# Designing an antibody Fv against the flagellar chaperone FliS

The site on FliS, a bacterial flagellar secretion chaperone, is a largely helical surface where hydrophobic side chains lie among acidic and basic ones. A binder has to cover the nonpolar parts without stripping water from charges it cannot pair. Everything said here about structure and binding comes from computational prediction, not measurement.

Target sequence: MYGTRYQVYQQTDILTADPKRLVMICYEEAIRNLNIAKAKYLSKEYEAKGKALQKSLNIISELRETLDFERGGEIAKHLDRLYGFMTRHIIEADQRRNVTGFSQAAAMIEELKSAWEQAFYAQPDNSHEYLSQKREGSYPLSL

Starting Fv: VH: EVQLQQSGPELVKPGASVKISCKASGYNVGLYFMNWMKQSPEKSLEWIGEIFFIIGMTTDNQKFKAKATLTVDKSSSTAYMQLKSLTSEDSAVYYCARESFAYWGQGTSVTVSS VL: DIVLTQSPASLAVSLGQRATISCRASESLRKSGYYPLQWYQQKPGQPPKVLIYASSKLYSGVPARFSGSGSGTDFSLNIHPVEEDDIAMYFCQQDANPPYTFGGGTKLEIK

In silico complex, binder last:
Amino acid sequence: MYGTRYQVYQQTDILTADPKRLVMICYEEAIRNLNIAKAKYLSKEYEAKGKALQKSLNIISELRETLDFERGGEIAKHLDRLYGFMTRHIIEADQRRNVTGFSQAAAMIEELKSAWEQAFYAQPDNSHEYLSQKREGSYPLSL
Amino acid sequence: EVQLQQSGPELVKPGASVKISCKASGYNVGLYFMNWMKQSPEKSLEWIGEIFFIIGMTTDNQKFKAKATLTVDKSSSTAYMQLKSLTSEDSAVYYCARESFAYWGQGTSVTVSS
Amino acid sequence: DIVLTQSPASLAVSLGQRATISCRASESLRKSGYYPLQWYQQKPGQPPKVLIYASSKLYSGVPARFSGSGSGTDFSLNIHPVEEDDIAMYFCQQDANPPYTFGGGTKLEIK
């Protein structure tokens, strides 16, 4: 079992976190598990690799299922396409035994995380926009 | 304003290669896919592939995988498509379009003359 | 590959009347609570312009006389009332799964 700083955040942080922080935690956890999967593949621990990949895929799937297409419109469609692309490339990378694909997917999530961080940081009233409610994944990226 | 500016028309001989450019402006290219389409006379549009700009990762239509290579130059916000081993069947108008397909380039005509 | 079959191939409609264009997919297009099917208008010498996305959502700046509907495998574009500016080719397109595909097109003319 892999201990991480995210297990420290489980019950208390999730129950008290605003929607923006929940998305950030999901991105961080997905990236972490992709990096674990790469490390476990290189050390030939294939069961642990598969477990880590499944955690990342589950996180992406949950982010995708929470998209609000009514409020989010084109942004929600864009995020859905990004999440679908990530899912397909992770699965293809695993099937082809291409660990570079795990790192590439992690890099895509890092870019999304960076865009969210800039939005949180750069706009003080950001909190009463699309994310004032519980709707993660509907957060507008720069247009 | 979002704009996609493609390179000009190409008249080429069979067997040659051509590289079409698509320069993006008016938005942050890093989080968007650039798509490429072919439109032959009397045929519908065909999707060639997509490239995720900041990472350079692609999804290719298998039909075009041996024909077309997609690349990007991040510093100039320009996407490229190289077509190789050209035949008369490759004569068409080629479009780039930003993902969500609301923004299209003006098209690049490629004519392969025998 | 998902095949999109448009009908009719050409359509002549009187000004002010309704034009209906059909698009049938070879398999269901439902993804994440929406249908990733778009409609485009293309005039000669121009790139396609998006009219409808997600099967029924009107793209910003497109006149309300354009509407999209449908679900599963069957989709329609409606134009009512038809105006002279609507003379064009119309295409449906799906982006549910790669390879993304287009319908064969429908030419709209005014009687």
């Amino acid at each position: 079992m892999y201990g991480t700083r995210y297990q420290v955040y489980q019950q208390t942080d999730i129950l008290t976190a605003d929607p923006k922080r929940l998305v950030m935690i999901c991105y961080e956890e997905a990236i972490r598990n992709l990096n674990i999967a790469k490390a476990k593949y290189l050390s030939k621990e294939y069961e642990a690799k598969g477990k880590a990949l499944q955690k990342s895929l589950n996180i992406i799937s949950e982010l995708r299922e929470t998209l609000d297409f009514e409020r989010g419109g084109e942004i929600a469609k864009h995020l859905d396409r990004l999440y679908g692309f990530m899912t397909r490339h992770i699965i293809e990378a695993d099937q082809r035994r291409n660990v570079t694909g795990f790192s590439q997917a992690a890099a895509m999530i890092e870019e999304l995380k960076s865009a969210w961080e800039q939005a949180f940081y750069a706009q003080p009233d950001n909190s009463h926009e699309y994310l004032s409610q519980k709707r993660e994944g509907s957060y507008p990226l720069s247009l | 304003e979002v704009q996609l500016q493609q390179s000009g028309p190409e008249l080429v001989k069979p067997g040659a290669s051509v590289k079409i450019s698509c320069k993006a402006s008016g938005y942050n290219v890093g989080l968007y896919f650039m798509n490429w389409m072919k439109q032959s006379p009397e045929k519908s549009l065909e999707w060639i592939g997509e490239i995720f700009f900041i990472i350079g990762m692609t999804t290719d239509n298998q039909k075009f995988k041996a024909k077309a290579t997609l690349t990007v130059d991040k510093s100039s916000s320009t996407a490229y498509m190289q077509l190789k081993s050209l035949t008369s069947e490759d004569s068409a108008v080629y479009y780039c379009a930003r993902e969500s397909f609301a923004y299209w380039g003006q098209g690049t005509s490629v004519t392969v003359s025998s | 590959d998902i095949v999109l079959t448009q009908s009719p191939a050409s359509l002549a409609v009187s000004l002010g009347q309704r034009a209906t264009i059909s698009c049938r997919a070879s398999e269901s297009l439902r993804k994440s609570g929406y249908y990733p099917l778009q409609w485009y208008q293309q005039k000669p010498g121009q790139p396609p312009k998006v009219l409808i996305y997600a099967s029924s959502k009107l793209y910003s700046g497109v006149p309300a006389r354009f509407s999209g509907s449908g679900s599963g495998t069957d989709f329609s574009l409606n134009i009512h009332p038809v105006e002279e500016d609507d003379i064009a080719m119309y295409f449906c397109q799906q982006d549910a799964n790669p390879p993304y595909t287009f319908g064969g097109g429908t030419k709209l003319e005014i009687k």

Numbering runs sequentially along each chain, with no antibody scheme. Binder residues are marked heavy or light, and unmarked residues belong to the target. Each variant is compared with the parent sequence, the best design up to that point.

## Heavy Y32G

Heavy Y32G, in CDR-H1, ranks far lower than the parent sequence. The tyrosine rests against target H78, and with glycine the complex can no longer be modelled with confidence. Losing the ring and loosening the backbone may both matter, but there is no reliable structure to check.

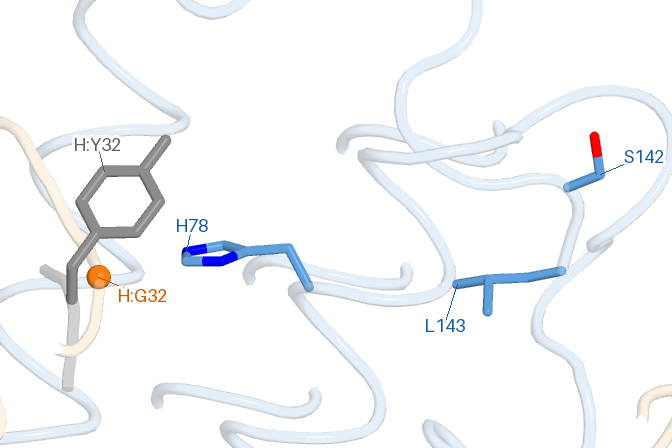
Heavy Y32G near target H78, S142 and L143, with the old side chain in gray, the new one in orange and target residues in blue. Throughout, dashed lines are the polar contacts of just the one model drawn; only those that persist from model to model count as bonds in the text.

## Heavy Y32L

Leucine at the same position, heavy Y32L, is predicted to impair binding. Again the binder's placement is uncertain. Taken with glycine, this suggests that aliphatic bulk cannot fully replace a tyrosine beside H78, and heavy Y32 stays.

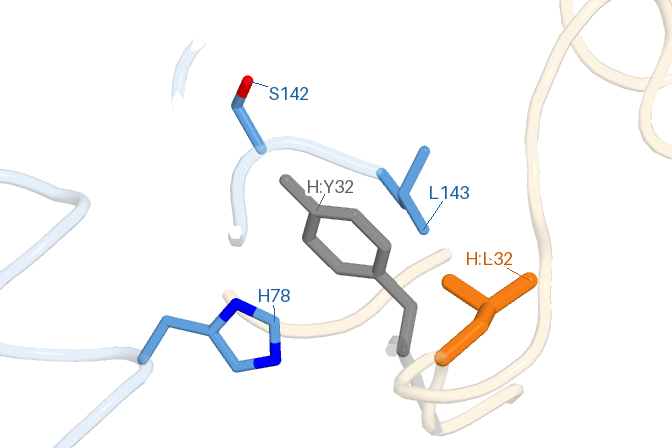
Heavy Y32L with target H78, S142 and L143.

## Heavy F33M

With heavy F33M, also in CDR-H1, predicted affinity is essentially unchanged. Methionine keeps the phenylalanine's contacts with L82 and F85 and also reaches R81. A flexible nonpolar chain seems an adequate substitute, but it brings no advantage and is not adopted.

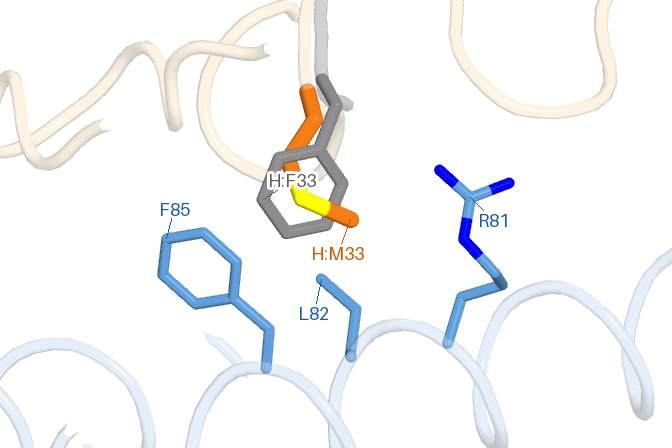
Heavy F33M with target R81, L82 and F85.

## Heavy F52L

The CDR-H2 change heavy F52L ranks higher. Phenylalanine touches L82 and M108, whereas leucine touches F85 and M108 in a shifted pose. Heavy L31 now reaches L112 and heavy I55 reaches F85, while heavy F33 leaves L82 and heavy M57 leaves F85 and Q104. The smaller side chain may let the loops settle better on the hydrophobic patch. This variant becomes the parent sequence.

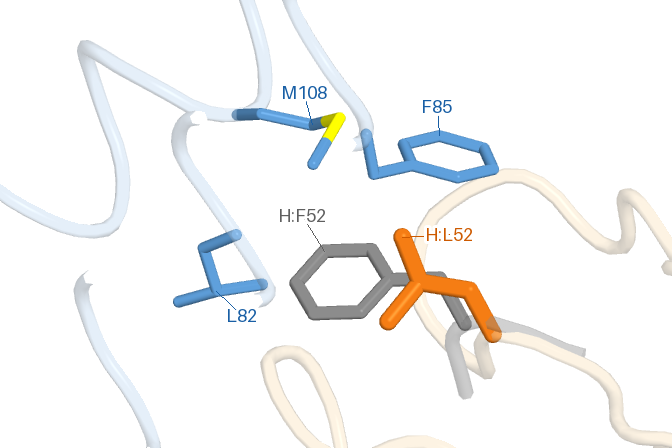
Heavy F52L with target L82, F85 and M108.

## Heavy L31S and light Y53F

When heavy L31S is combined with light Y53F, predicted affinity decreases sharply. The CDR-H1 leucine lies against L82, E111 and L112 and hydrogen-bonds to H78 through its backbone; serine only grazes these residues. In the light framework, phenylalanine keeps the tyrosine's contact with G73 but loses E74. Lost hydrophobic burial is a plausible cause, though the two effects cannot be separated, and neither change is kept.

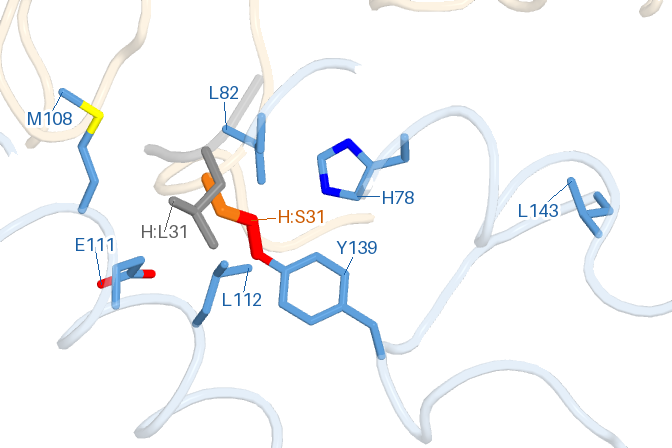
Heavy L31S with nearby target residues, including H78, L82, E111 and L112.

## Light P36Q

Light P36Q, in CDR-L1, ranks about level with the parent sequence. Proline has no steady contact with the target, and glutamine only brushes K77. Elsewhere, light K57 loses its hydrogen bond to the E70 backbone. The proline stays.

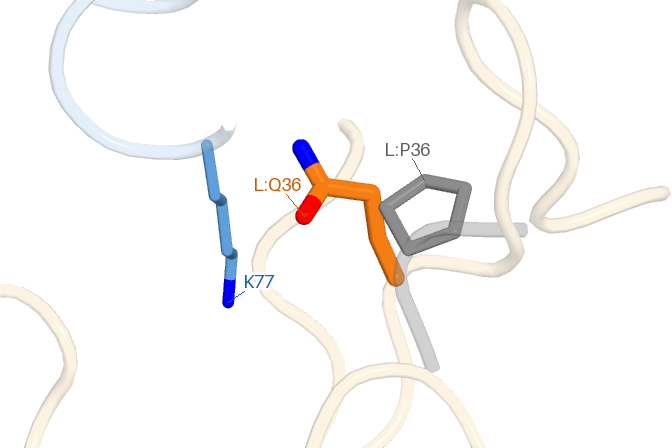
Light P36Q with target K77.

## Heavy N28R

Heavy N28R, in CDR-H1, makes no appreciable difference to predicted binding. Asparagine hydrogen-bonds to E111; arginine forms a salt bridge there, hydrogen-bonds to S114 and Q118, and touches A115. The cost of desolvating and ordering a long charged side chain may offset these additions. The change is not carried forward.

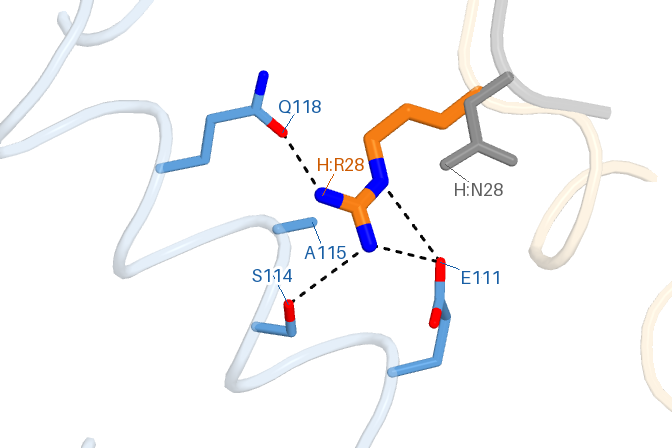
Heavy N28R with target E111, S114, A115 and Q118.

## Heavy F33I

Predicted affinity decreases with heavy F33I. In this parent sequence the phenylalanine contacts R81 and F85, while isoleucine contacts L82 and F85. The backbone hydrogen bond from heavy L31 to H78 also disappears. Since methionine is tolerated in the starting design, the difficulty may be isoleucine's shorter, β-branched shape. Phenylalanine is retained.

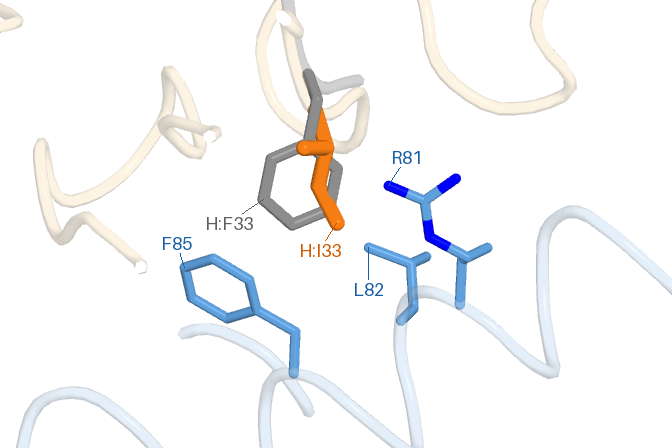
Heavy F33I with target R81, L82 and F85.

## Heavy L31H and light K57R

The pair heavy L31H and light K57R ranks lower. Histidine keeps only the E111 contact, giving up L82, L112 and the backbone bond to H78. In CDR-L2, arginine trades the lysine's salt bridge and other contacts with E70 for a hydrogen bond to the F69 backbone. Either loss could be responsible, and both changes are dropped.

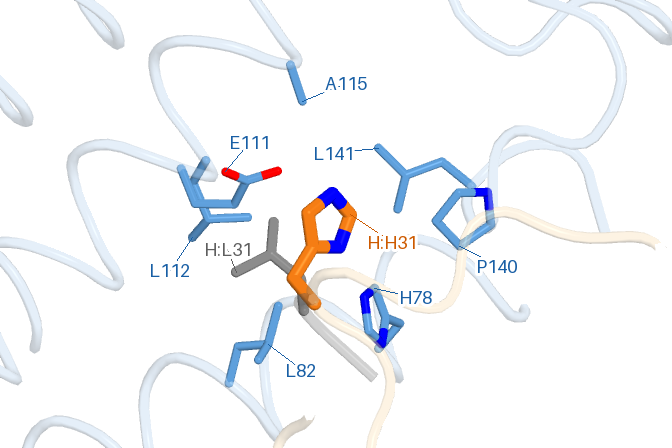
Heavy L31H with nearby target residues, including H78, L82, E111 and L112.

## Heavy I55L and light S32Y

Together, heavy I55L and light S32Y are predicted to improve binding. In CDR-H2, leucine keeps the isoleucine's contact with Q104 but loses F85 and M108. In CDR-L1, a serine that scarcely reaches F69 becomes a tyrosine lying against R64 and E65. Heavy E50 also gains a salt bridge to R88, and heavy F33 regains L82. The tyrosine's added surface may help, but neither change is tested alone. Both enter the parent sequence.

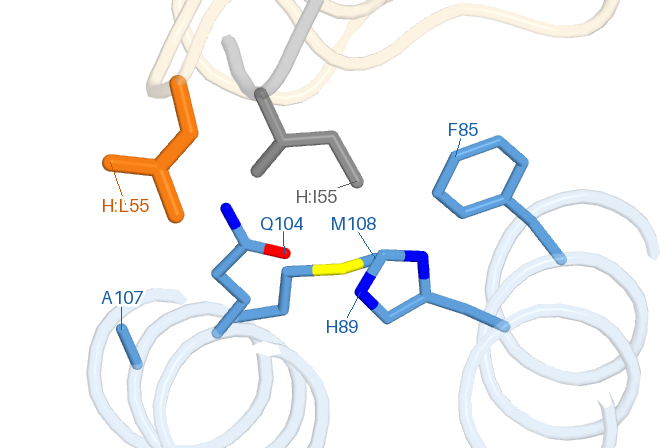
Heavy I55L with target F85, H89, Q104, A107 and M108.

## Heavy N28R

In this parent sequence, heavy N28R is predicted to impair binding. Neither asparagine nor arginine now holds a steady target contact. Light D95 loses a salt bridge to R81 and heavy L55 moves from Q104 to M108, but the contacts give no clear cause. Asparagine remains.

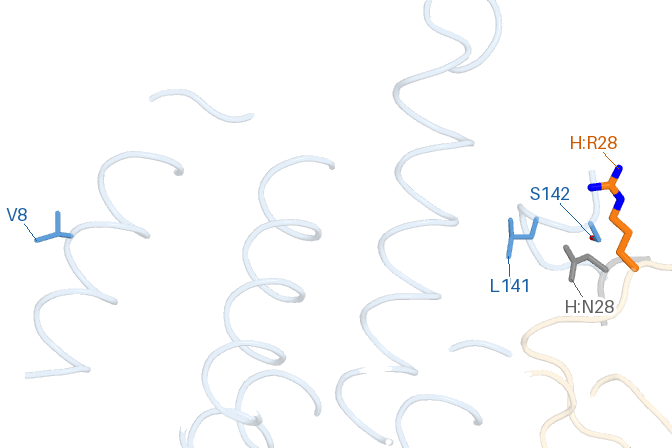
Heavy N28R with target V8, L141 and S142.

## Heavy L31Y

Heavy L31Y ranks far lower. Tyrosine preserves the backbone bond to H78 but exchanges the leucine's contacts with E111 and L112 for A115. The large, polar-tipped ring appears to fit poorly in the space leucine fills, and it is not adopted.

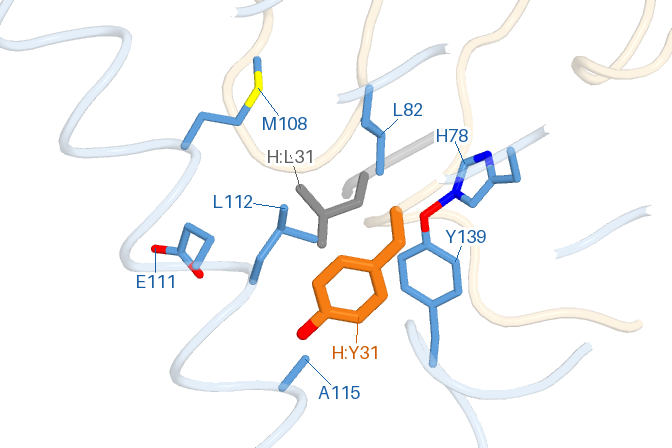
Heavy L31Y with nearby target residues, including H78, E111, L112 and A115.

## Heavy L31F

With heavy L31F, predicted affinity decreases. Phenylalanine keeps the H78 bond and the E111 and L112 contacts, and adds A115, so its own contacts do not explain the drop. It costs less than tyrosine, suggesting that ring shape and the hydroxyl each carry a penalty. Leucine stays.

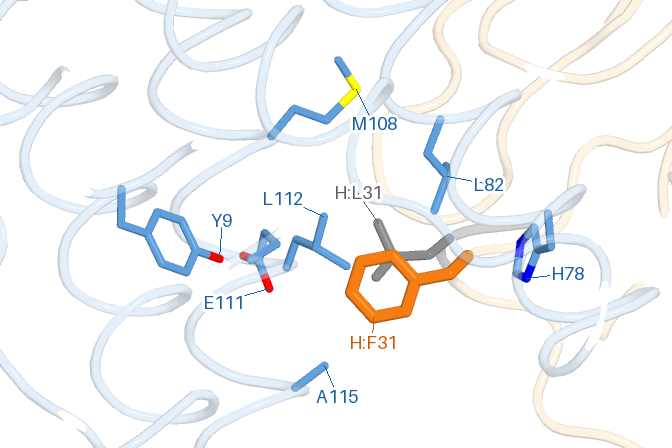
Heavy L31F with nearby target residues, including H78, E111, L112 and A115.

## Light Y32H

Light Y32H leaves the ranking about where it is. Histidine gives up the tyrosine's contact with E65 but stays against R64 and hydrogen-bonds to it. Either polar ring seems to serve here, and the parent sequence keeps tyrosine.

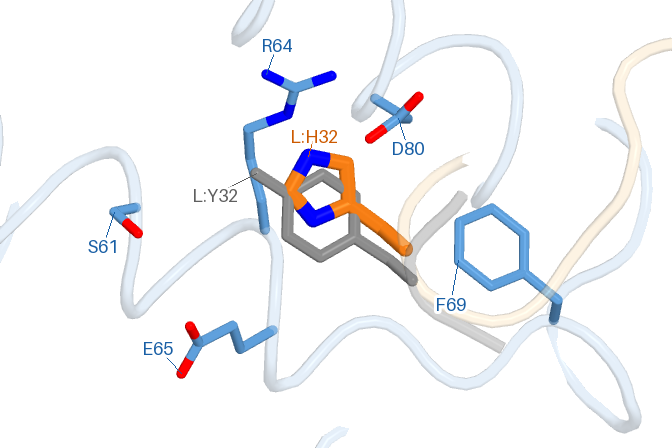
Light Y32H with nearby target residues, including R64 and E65.

## Light P36Q

Made in the present parent sequence, light P36Q increases predicted affinity. Proline hardly meets K77, whereas glutamine lies along it and forms a hydrogen bond, as suits an amide beside a lysine. The pose shifts: heavy N28 bonds to E111, heavy L52 reaches F85 and heavy L55 reaches H89, while heavy E50 loses its R88 salt bridge and heavy M57 leaves Q104 and M108. Because this change is neutral earlier, its benefit probably depends on heavy I55L, light S32Y or both. It is carried forward.

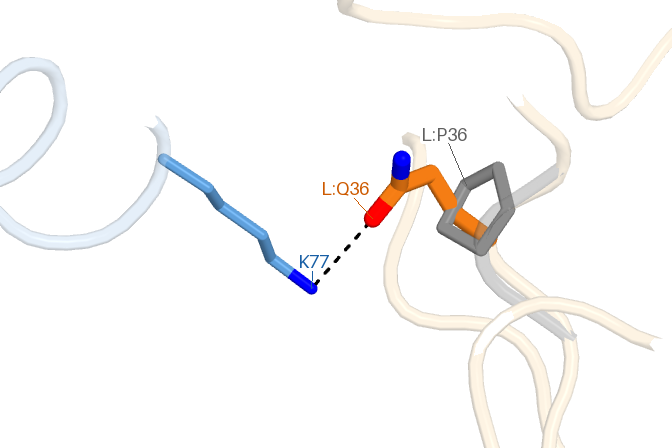
Light P36Q with target K77, the old binder laid onto the new pose.

## Heavy L52F and heavy M57E

Heavy L52F with heavy M57E is predicted to impair binding severely. Phenylalanine touches L82, F85 and M108, as leucine does. Methionine lies against F85, R88 and H89; glutamate forms a salt bridge with R88 and a hydrogen bond with H89, but puts negative charge beside F85 and close to E92. Desolvation and repulsion may outweigh the new bonds. Phenylalanine also ranks below leucine at heavy 52 earlier, so both changes may contribute. Neither is kept.

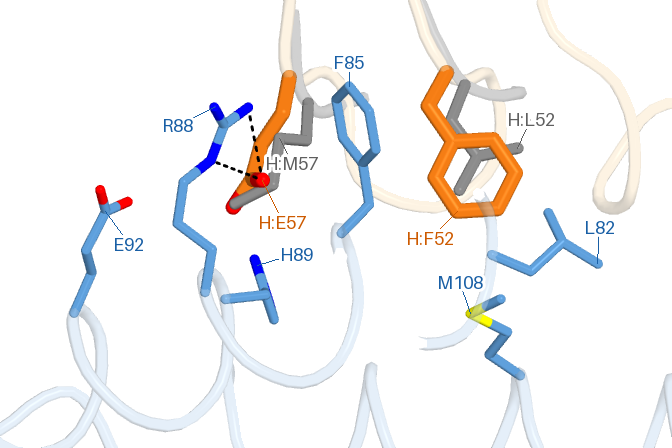
Heavy L52F and heavy M57E with target L82, F85, R88, H89, E92 and M108.

## The final design

The best design carries heavy F52L, heavy I55L, light S32Y and light P36Q. It ranks far higher than the start, and its interface is predicted with confidence.

Final Fv: VH: EVQLQQSGPELVKPGASVKISCKASGYNVGLYFMNWMKQSPEKSLEWIGEILFILGMTTDNQKFKAKATLTVDKSSSTAYMQLKSLTSEDSAVYYCARESFAYWGQGTSVTVSS VL: DIVLTQSPASLAVSLGQRATISCRASESLRKYGYYQLQWYQQKPGQPPKVLIYASSKLYSGVPARFSGSGSGTDFSLNIHPVEEDDIAMYFCQQDANPPYTFGGGTKLEIK

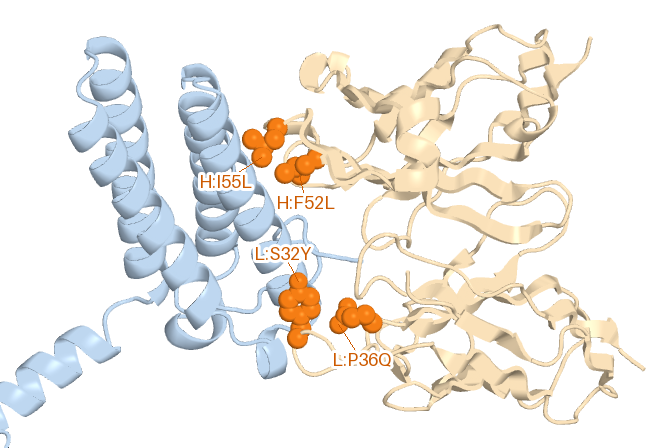
The final complex, with the target in pale blue, the binder in pale orange and side chains that differ from the start as orange spheres.

## What this target wants from a binder

The predictions favor nonpolar side chains of well-matched shape over L82, F85, M108 and L112: leucine at heavy 31 and 52, and phenylalanine or methionine at heavy 33. Heavy L55 and heavy M57 extend this cover toward H89, though neither is assessed alone. Beside H78, tyrosine at heavy 32 is preferred to both replacements tried.

Around that patch, the modelled interface relies on polar partners. Heavy E50 and light Y100 hold R81, while light D95 and light Q36 hold K77. A polar ring suits light 32, where the tyrosine ends up against F69 and K77 and hydrogen-bonds to D80.

The predictions argue against aromatic rings at heavy 31, glycine or leucine at heavy 32, and isoleucine at heavy 33. Small or polar residues at heavy 31 and an acid at heavy 57 also look unfavorable, although they appear only in paired changes. Arginine at heavy 28 offers no gain even when it adds contacts, and a change that is neutral in one parent sequence can rank differently in another.